Single edits to a nanobody against a Cetobacterium FMN-binding domain protein

The starting design was a 116-residue nanobody (VHH) modelled against an FMN-binding domain-containing protein from Cetobacterium. All structures here came from modelling, and the effects on binding were predicted from them rather than measured.

Target sequence: MKKILIFSFLISTLTFSSESIGVGKDDKYGYEIKLKLEKDSNGKIKNIEILEDNTKKSISRKALPKLIAEAKIKNSADIDSIAGATYTSDVFKKALKAALENTK

Starting nanobody: QVQLVESGGGLVQPGGRLRLSCAASGFNLDSVLMQWYRQSPGTERELVAAIIPDDGYIDYGDSVKGRFTISRDNAKTTVYLEMNSLKPEDTATYYCSAYQRKRDYWGRGTQVTVSS

Computed backbone of the complex, before any changes:
């Protein structure tokens, strides 16, 4: 009597999304950010995970959460830089742009 | 129209625990970066924890990693900081912060004191 419910539950709970890796480097100082991008089934940015960050940690710790939030809102790497964090912002945008191109 | 109100601070012994709450009235938590900061007298304000909605980015300050947990309840429009294994150096004023549409918003803070 209850076996049909278990079967239906397993089918309805699976959700799949696409993942990609992006690497951004600055031209001048060798700063690098590597991130993992996850998009939902509608192509919207779902999650951005920072895998490597060799920029200045005191700056990036404050800037990266804001950059991720702005990227998710715009669903794009074409976001404004964070004040006081121009290099971190540029490297993040390059990394995200690369990741977005890799999900094609 | 927006407001951040922290609560749950107090005096606790070393090794103790506290749970801070931040009521984030007027914010759309689906698109708001929520953070906890702390500041001791004579020091700069430091990041403790950050959370983005939809299983987004979570980060912790190095000195609290593994002891503190940030979480949120969207139905109550509230963000929490669970603080375990508290140490005297965790003594500070703790501030809730929201970042939305390129603006920072701050609560008034709640005092946490860890002392024998």
């Amino acid at each position: 009597m209850k076996k049909i419910l278990i079967f239906s539950f397993l089918i309805s709970t699976l959700t799949f999304s696409s993942e990609s890796i992006g690497v951004g480097k600055d031209d001048k100082y060798g700063y690098e950010i590597k991130l993992k991008l996850e998009k939902d089934s509608n192509g919207k940015i779902k999650n951005i995970e920072i895998l490597e960050d060799n920029t200045k940690k005191s700056i990036s710790r404050k800037a990266l959460p804001k950059l991720i939030a702005e990227a998710k809102i715009k669903n794009s790497a074409d976001i404004d830089s964070i004040a006081g964090a121009t290099y971190t912002s540029d490297v993040f945008k390059k990394a995200l742009k690369a990741a977005l191109e890799n999900t094609k | 129209q927006v407001q951040l109100v922290e609560s749950g601070g107090g005096l606790v012994q070393p090794g103790g625990r506290l749970r801070l709450s931040c009521a984030a009235s007027g914010f759309n938590l689906d698109s708001v970066l929520m953070q906890w900061y702390r500041q001791s007298p004579g020091t700069e304000r430091e990041l403790v924890a950050a959370i983005i909605p939809d299983d987004g980015y979570i980060d912790y300050g190095d000195s609290v990693k593994g002891r503190f947990t940030i979480s949120r309840d969207n139905a109550k429009t509230t963000v929490y900081l669970e603080m375990n294994s508290l140490k005297p150096e965790d003594t500070a004023t703790y501030y809730c912060s929201a970042y939305q549409r390129k603006r920072d918003y701050w609560g008034r803070g709640t005092q946490v004191t860890v002392s024998s």

Numbering runs straight along each chain, not by an antibody scheme. The nanobody lay mainly across a lysine-rich target helix. Its Leu33 (CDR1), Ile52 and Tyr57 (CDR2) covered a nonpolar patch of target Pro65, Ile68 and Ala69, while framework Leu47 and Asp62 met target Arg61. In CDR3, Tyr99 rested on target Lys66 and Glu70, and Asp104 and Lys102 formed salt bridges with target Lys66 and Asp80, respectively. Each mutant was made from, and compared with, the best design so far, called the reference.

1. Tyr57 to Gly, in CDR2, left computed binding about level, so the reference stayed. The ring had covered target Pro65 and Ile68, whereas glycine only grazed target Asn47. The binder's Pro53 picked up target Ala69, which may have offset the loss.

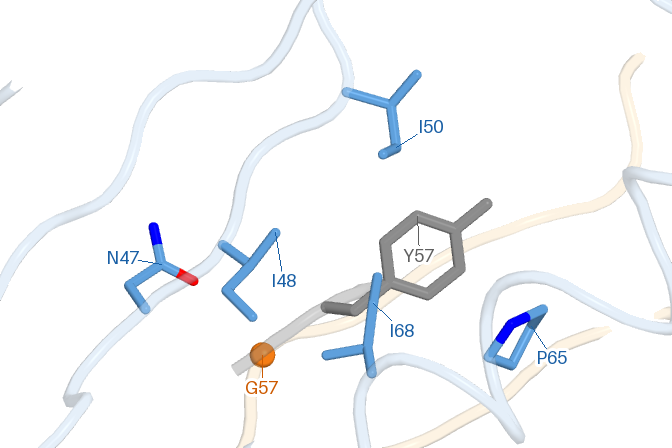
Tyr57 to Gly near target Pro65, Ile68 and Asn47, with the old side chain gray, the new one orange and target residues blue. In every panel, a dashed line is a polar contact in that particular model; the description keeps to bonds found in a majority of the models.

2. Tyr57 to Leu ranked worse and was dropped. The model could not place this mutant with confidence. Since glycine had been tolerated, losing the ring's contact with target Pro65 and Ile68 is not the whole explanation; a branched side chain may have fitted poorly where a flat one lay.

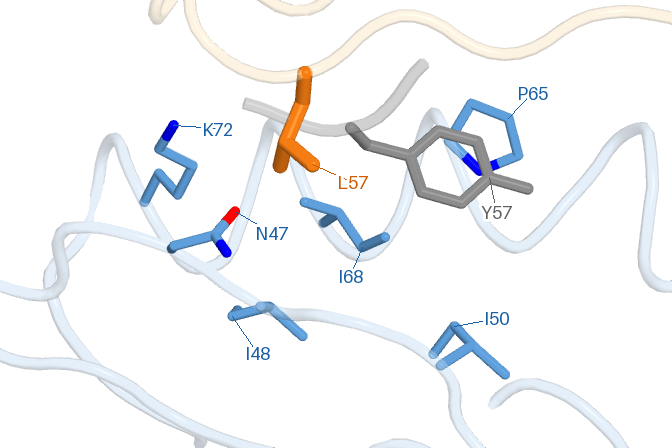
Tyr57 to Leu beside target Pro65 and Ile68.

3. Leu33 to Asp, in CDR1, was predicted to bind more weakly and was not kept. Leucine had rested on target Pro65 and Lys66, and the mutant had no reliable pose. Despite the nearby lysine, stripping water from a carboxylate to set it against proline would probably be costly.

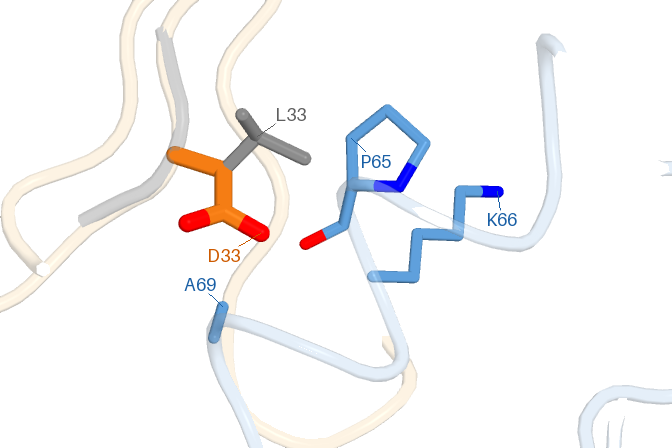
Leu33 to Asp, overlaid on the earlier pose, with target Pro65, Lys66 and Ala69.

4. With Tyr99 to Lys, in CDR3, computed binding went down, and tyrosine stayed. No dependable pose emerged. Lysine might have paired with target Glu70, but it lacks the broad ring that had lain across that residue and target Lys66, and it may also have repelled the latter.

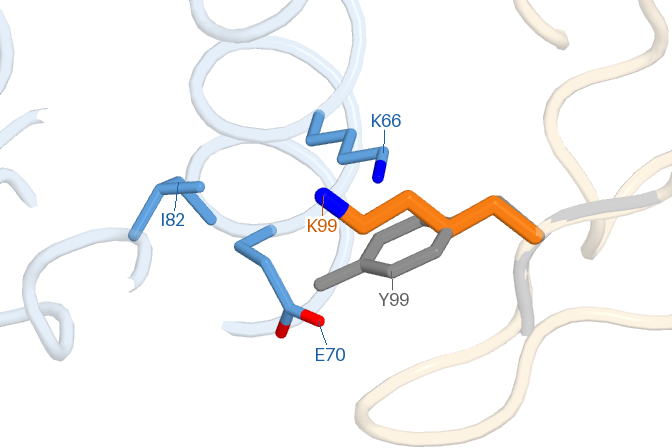
Tyr99 to Lys, overlaid on the earlier pose, with target Lys66 and Glu70.

5. Gly56 to Asp, in CDR2, ranked worse and was discarded. Glycine had only brushed target Asn47 and Lys72, and the mutant's placement was uncertain. Those contacts explain little, though the loop may need backbone angles that glycine adopts most easily.

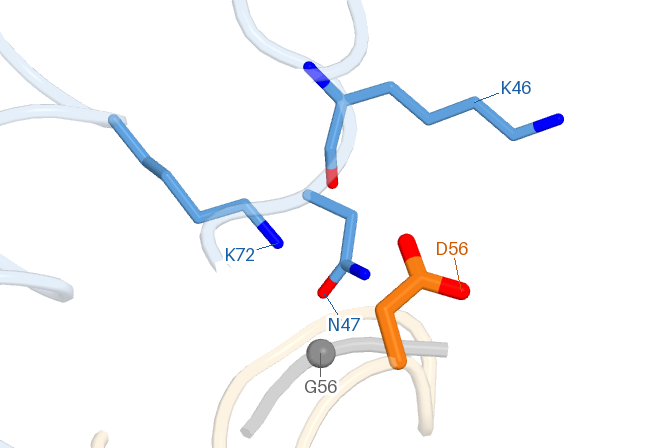
Gly56 to Asp, overlaid on the earlier pose, with target Lys46, Asn47 and Lys72.

6. Leu33 to Ile lowered computed binding, leaving the reference unchanged. Leucine's fit against target Pro65 and Lys66 gave way to an uncertain pose. The two isomers are similarly hydrophobic, so shape probably mattered here.

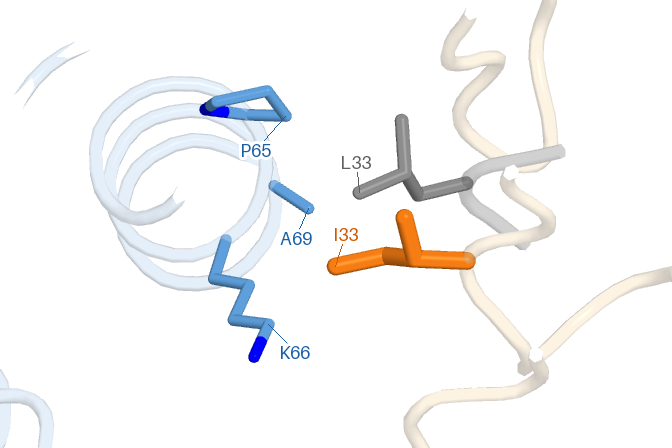
Leu33 to Ile beside target Pro65, Lys66 and Ala69.

7. Leu33 to Val ranked far better and became the reference. Valine kept target Pro65 but let go of Lys66, and the binder's Ile52 lost target Ile68. In exchange, the binder's Gln35 hydrogen-bonded to the backbone of target Lys62, Tyr37 settled against that lysine, and Asp54 formed a salt bridge with target Lys72. Being one carbon smaller than leucine or isoleucine, yet still nonpolar, valine plausibly let the surrounding surface seat more closely.

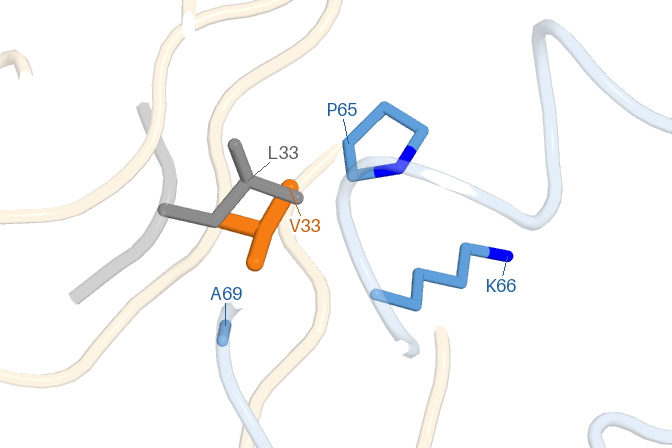
Leu33 to Val beside target Pro65, Lys66 and Ala69.

8. Computed binding went up with Lys102 to Gly, in CDR3, and the edit was carried forward. The salt bridge to target Asp80 disappeared, glycine made no lasting contact, and the binder's Tyr99 lost a hydrogen bond to target Glu70. However, Tyr99 now reached target Ile82, and Val33 reached target Lys66. An exposed salt bridge can be worth little, and glycine may have let the loop settle more comfortably.

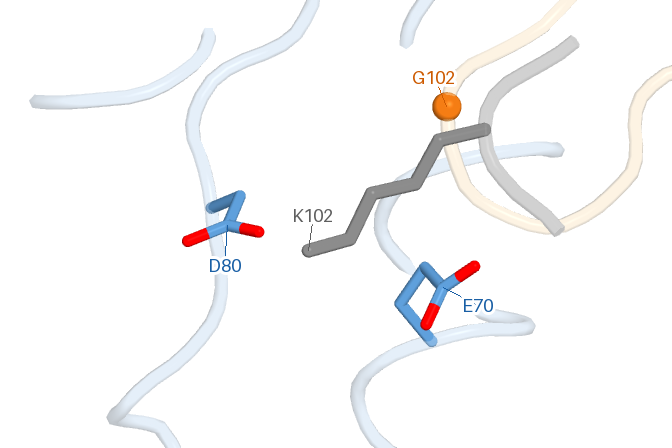
Lys102 to Gly with target Glu70 and Asp80.

9. Asp54 to His, in CDR2, was predicted to bind more weakly, so aspartate remained. It had formed a salt bridge with target Lys72, while histidine found no stable partner. Losing a negative charge beside that lysine was the likely cost.

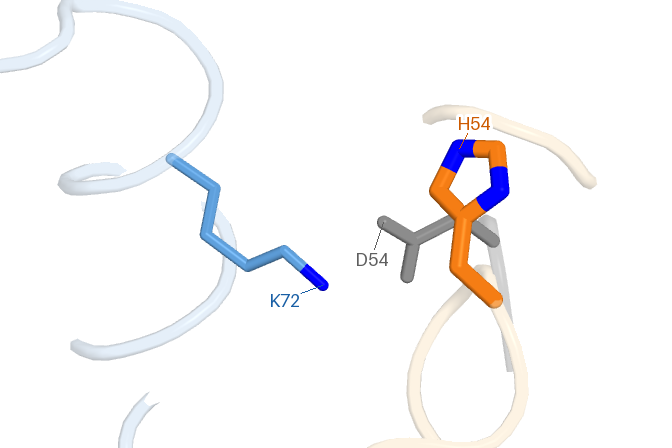
Asp54 to His near target Lys72.

10. Tyr99 to Glu ranked far worse and was rejected. The ring had touched target Lys66, Glu70 and Ile82, and the mutant could not be placed reliably. With both charges now disfavored here, the missing ring looked like the shared problem, perhaps compounded by repulsion from target Glu70.

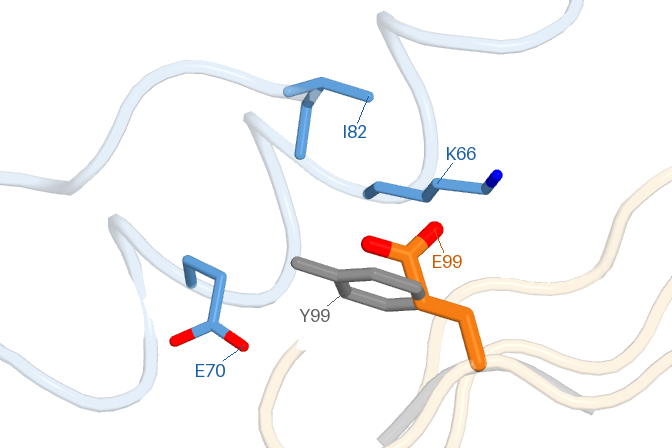
Tyr99 to Glu, overlaid on the earlier pose, with target Lys66, Glu70 and Ile82.

11. Ser31 to Asn, in CDR1, raised computed binding and gave a new reference. Serine had made no consistent contact, but the longer asparagine reached target Ile73. The binder's Asp55 paired with target Lys72, and both Tyr99 and the Arg101 backbone hydrogen-bonded to target Glu70. The binder's Ala50 and Ile52 lost target Pro65 and Ala69, respectively, but a better hold on the helix's C-terminal end apparently outweighed that.

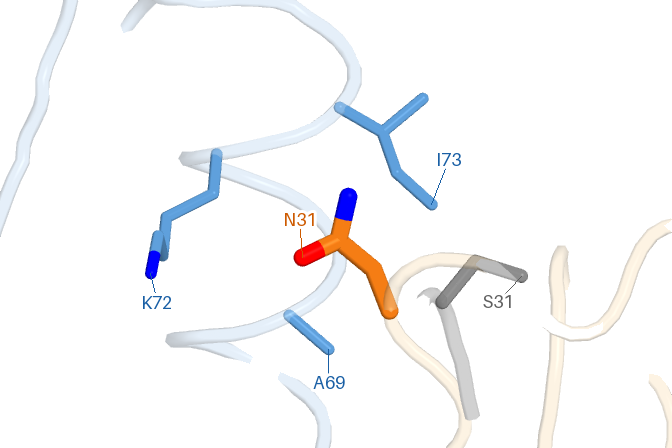
Ser31 to Asn, with the old binder overlaid on the new pose, near target Ala69, Lys72 and Ile73.

12. Asp104 to Glu, in CDR3, sent computed binding sharply down and was dropped. The salt bridge to target Lys66 survived, but the pose shifted. The binder's Asn31, Leu47 and Ile52 lost target Ile73, Lys62 and Ile68, respectively. Accommodating the extra methylene seems to have pulled the rest of the interface out of register.

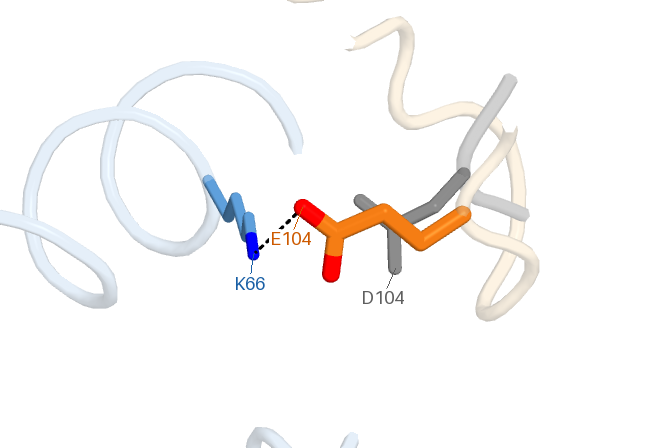
Asp104 to Glu beside target Lys66.

13. Tyr57 to Lys was predicted to bind much more weakly, and the reference stood. Lysine hydrogen-bonded to the backbone of target Ile48 instead of covering Pro65 and Ile68. The binder's Ala50 regained target Pro65, but Asn31 lost target Ile73, Val33 lost target Lys66, and Tyr99 lost its hydrogen bond to target Glu70. The new polar contact appeared a poor trade for that spread of losses.

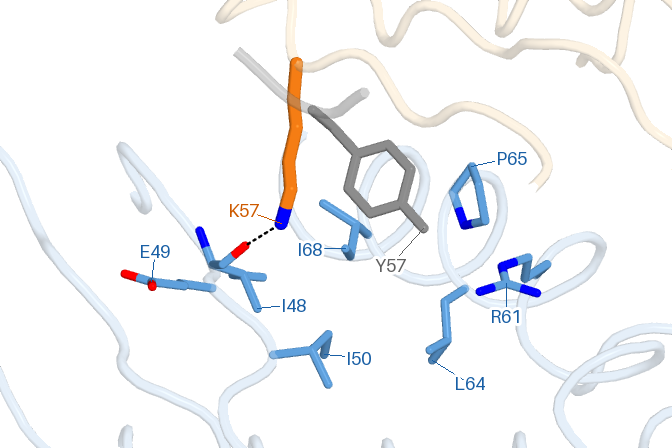
Tyr57 to Lys with target Ile48, Pro65 and Ile68.

14. Arg101 to Gln, in CDR3, ranked worse and was not kept. Arginine had leaned on target Ile73 while its backbone hydrogen-bonded to target Glu70; glutamine merely skimmed Glu70. The long side chain may have helped hold the backbone in position, with its charge suiting the nearby acid.

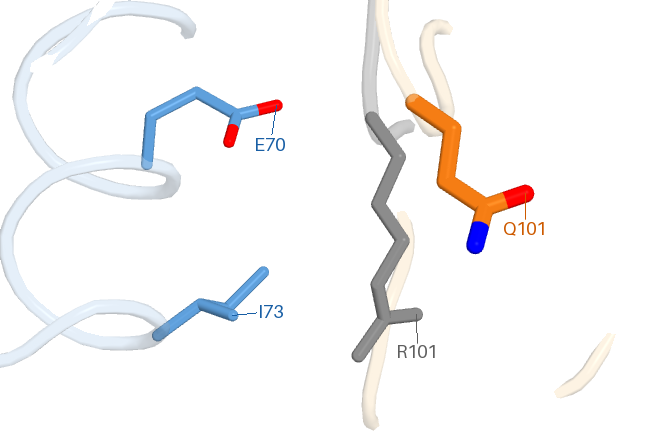
Arg101 to Gln near target Glu70 and Ile73.

15. For Ile52 to Leu, in CDR2, computed binding fell steeply, so isoleucine stayed. Leucine still touched target Pro65 and Ile68, and the binder's Ala50 and Asp54 gained target Pro65 and Lys72, respectively. Yet its Asn31, Val33 and Leu47 came away from target Ile73, Lys66 and Lys62. Moving the branch point probably altered how the whole binding face sat.

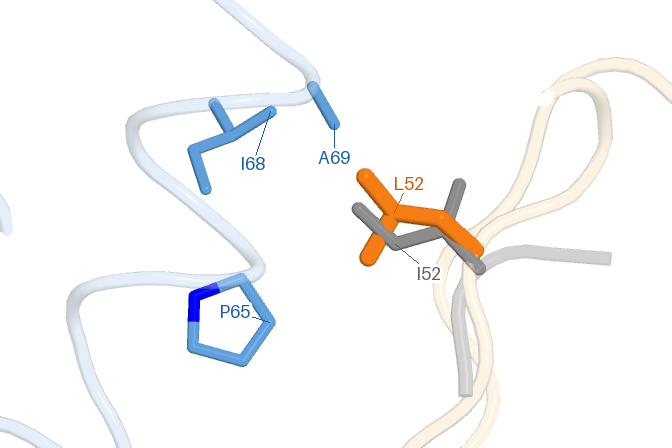
Ile52 to Leu beside target Pro65, Ile68 and Ala69.

16. Val32 to Leu, in CDR1, was predicted to bind more tightly and became the reference. Neither side chain touched the target steadily. Elsewhere, the binder's Asn31 gained target Lys72, while Asp59 and the Tyr60 backbone engaged target Arg61. The effect was presumably indirect, perhaps through packing within the nanobody, but the contacts do not show how.

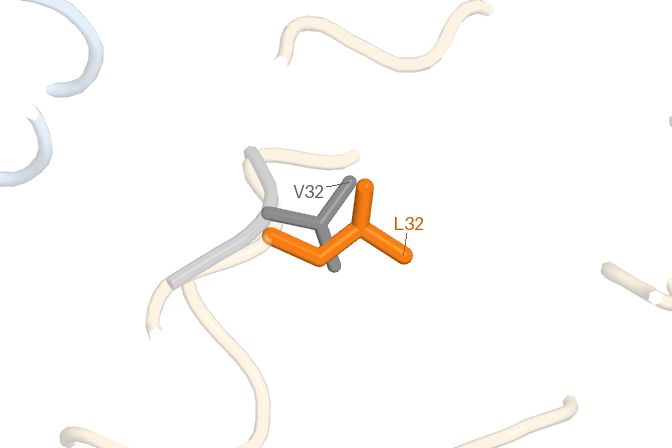
Val32 to Leu, with no target residue near enough to be drawn.

17. Tyr99 to Ile ranked far worse and was discarded, with no trustworthy pose. Tyrosine had lain on target Lys66 and Glu70 and hydrogen-bonded to the latter. Isoleucine has neither a flat face nor a hydroxyl, suggesting that hydrophobicity alone was no better a substitute than charge.

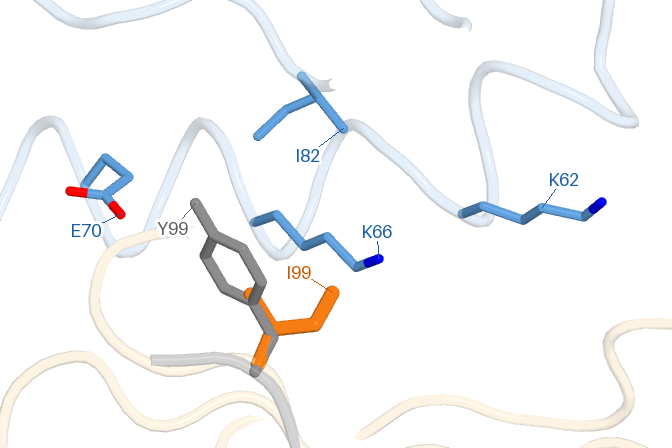
Tyr99 to Ile, overlaid on the earlier pose, with target Lys66, Glu70 and Ile82.

18. Tyr57 to Asn brought computed binding far down and was rejected. Like lysine, asparagine hydrogen-bonded to the backbone of target Ile48 and left Pro65 and Ile68. A polar side chain seemed ill suited to that nonpolar patch. Glycine had been tolerated, but only in the starting design, so the ring may have mattered more by this stage.

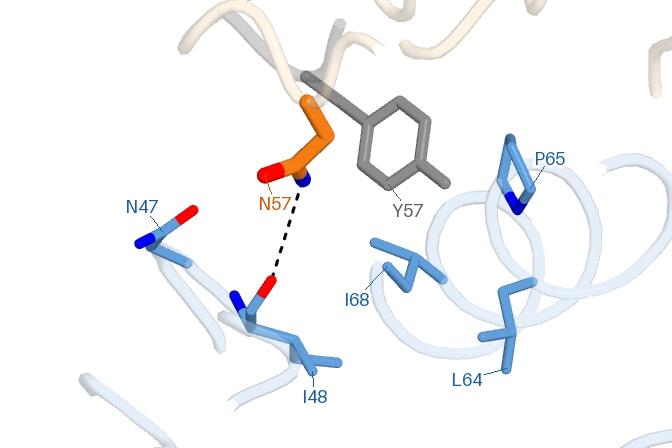
Tyr57 to Asn with target Ile48, Pro65 and Ile68.

The best design overall was mutant 16, carrying Ser31 to Asn, Val32 to Leu, Leu33 to Val and Lys102 to Gly. It ranked far better than the start, and its interface was predicted with confidence.

Final nanobody: QVQLVESGGGLVQPGGRLRLSCAASGFNLDNLVMQWYRQSPGTERELVAAIIPDDGYIDYGDSVKGRFTISRDNAKTTVYLEMNSLKPEDTATYYCSAYQRGRDYWGRGTQVTVSS

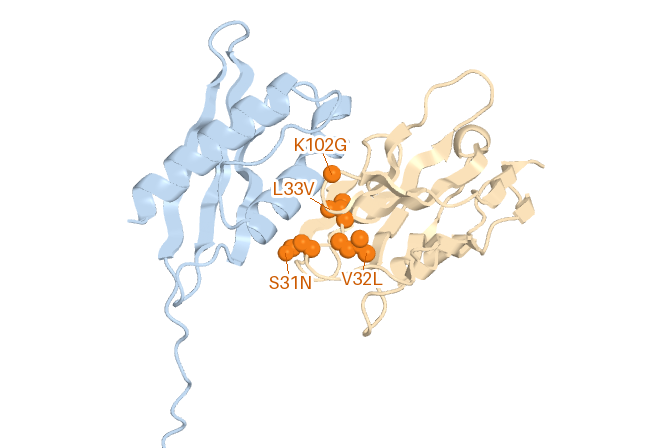
The final complex, with the target pale blue, the binder pale orange and the side chains that differ from the start as orange spheres.

For this target, the predictions favored a close fit along the helix from Arg61 to Ile73. Its nonpolar center, around Pro65 and Ile68, was best covered by a small hydrophobic valine at binder position 33, isoleucine at 52 and tyrosine at 57. Target Lys66 and Glu70 called for tyrosine's ring and hydroxyl at binder position 99 and the short acid Asp104, with Glu70 also accepting a backbone hydrogen bond from binder Gly102.

Toward the helix's C-terminal end, the models preferred binder Asn31 against target Ala69, Lys72 and Ile73, acids at binder positions 54 and 55 near Lys72, and arginine at 101. Leucine at binder position 32 helped without direct contact. At the other end, binder Asp59 and Asp62 paired with target Arg61, while Gln35, Tyr37 and Leu47 held target Lys62, although none of those binder residues was varied. The salt bridge to target Asp80 was dispensable.

The predictions argued against charge or extra bulk at binder position 33, leucine or polar replacements at 57, aspartate in place of Gly56, and giving up Tyr99. Even conservative swaps deserve caution: Ile52 to Leu and Asp104 to Glu each kept their local contacts, yet were predicted to weaken binding greatly.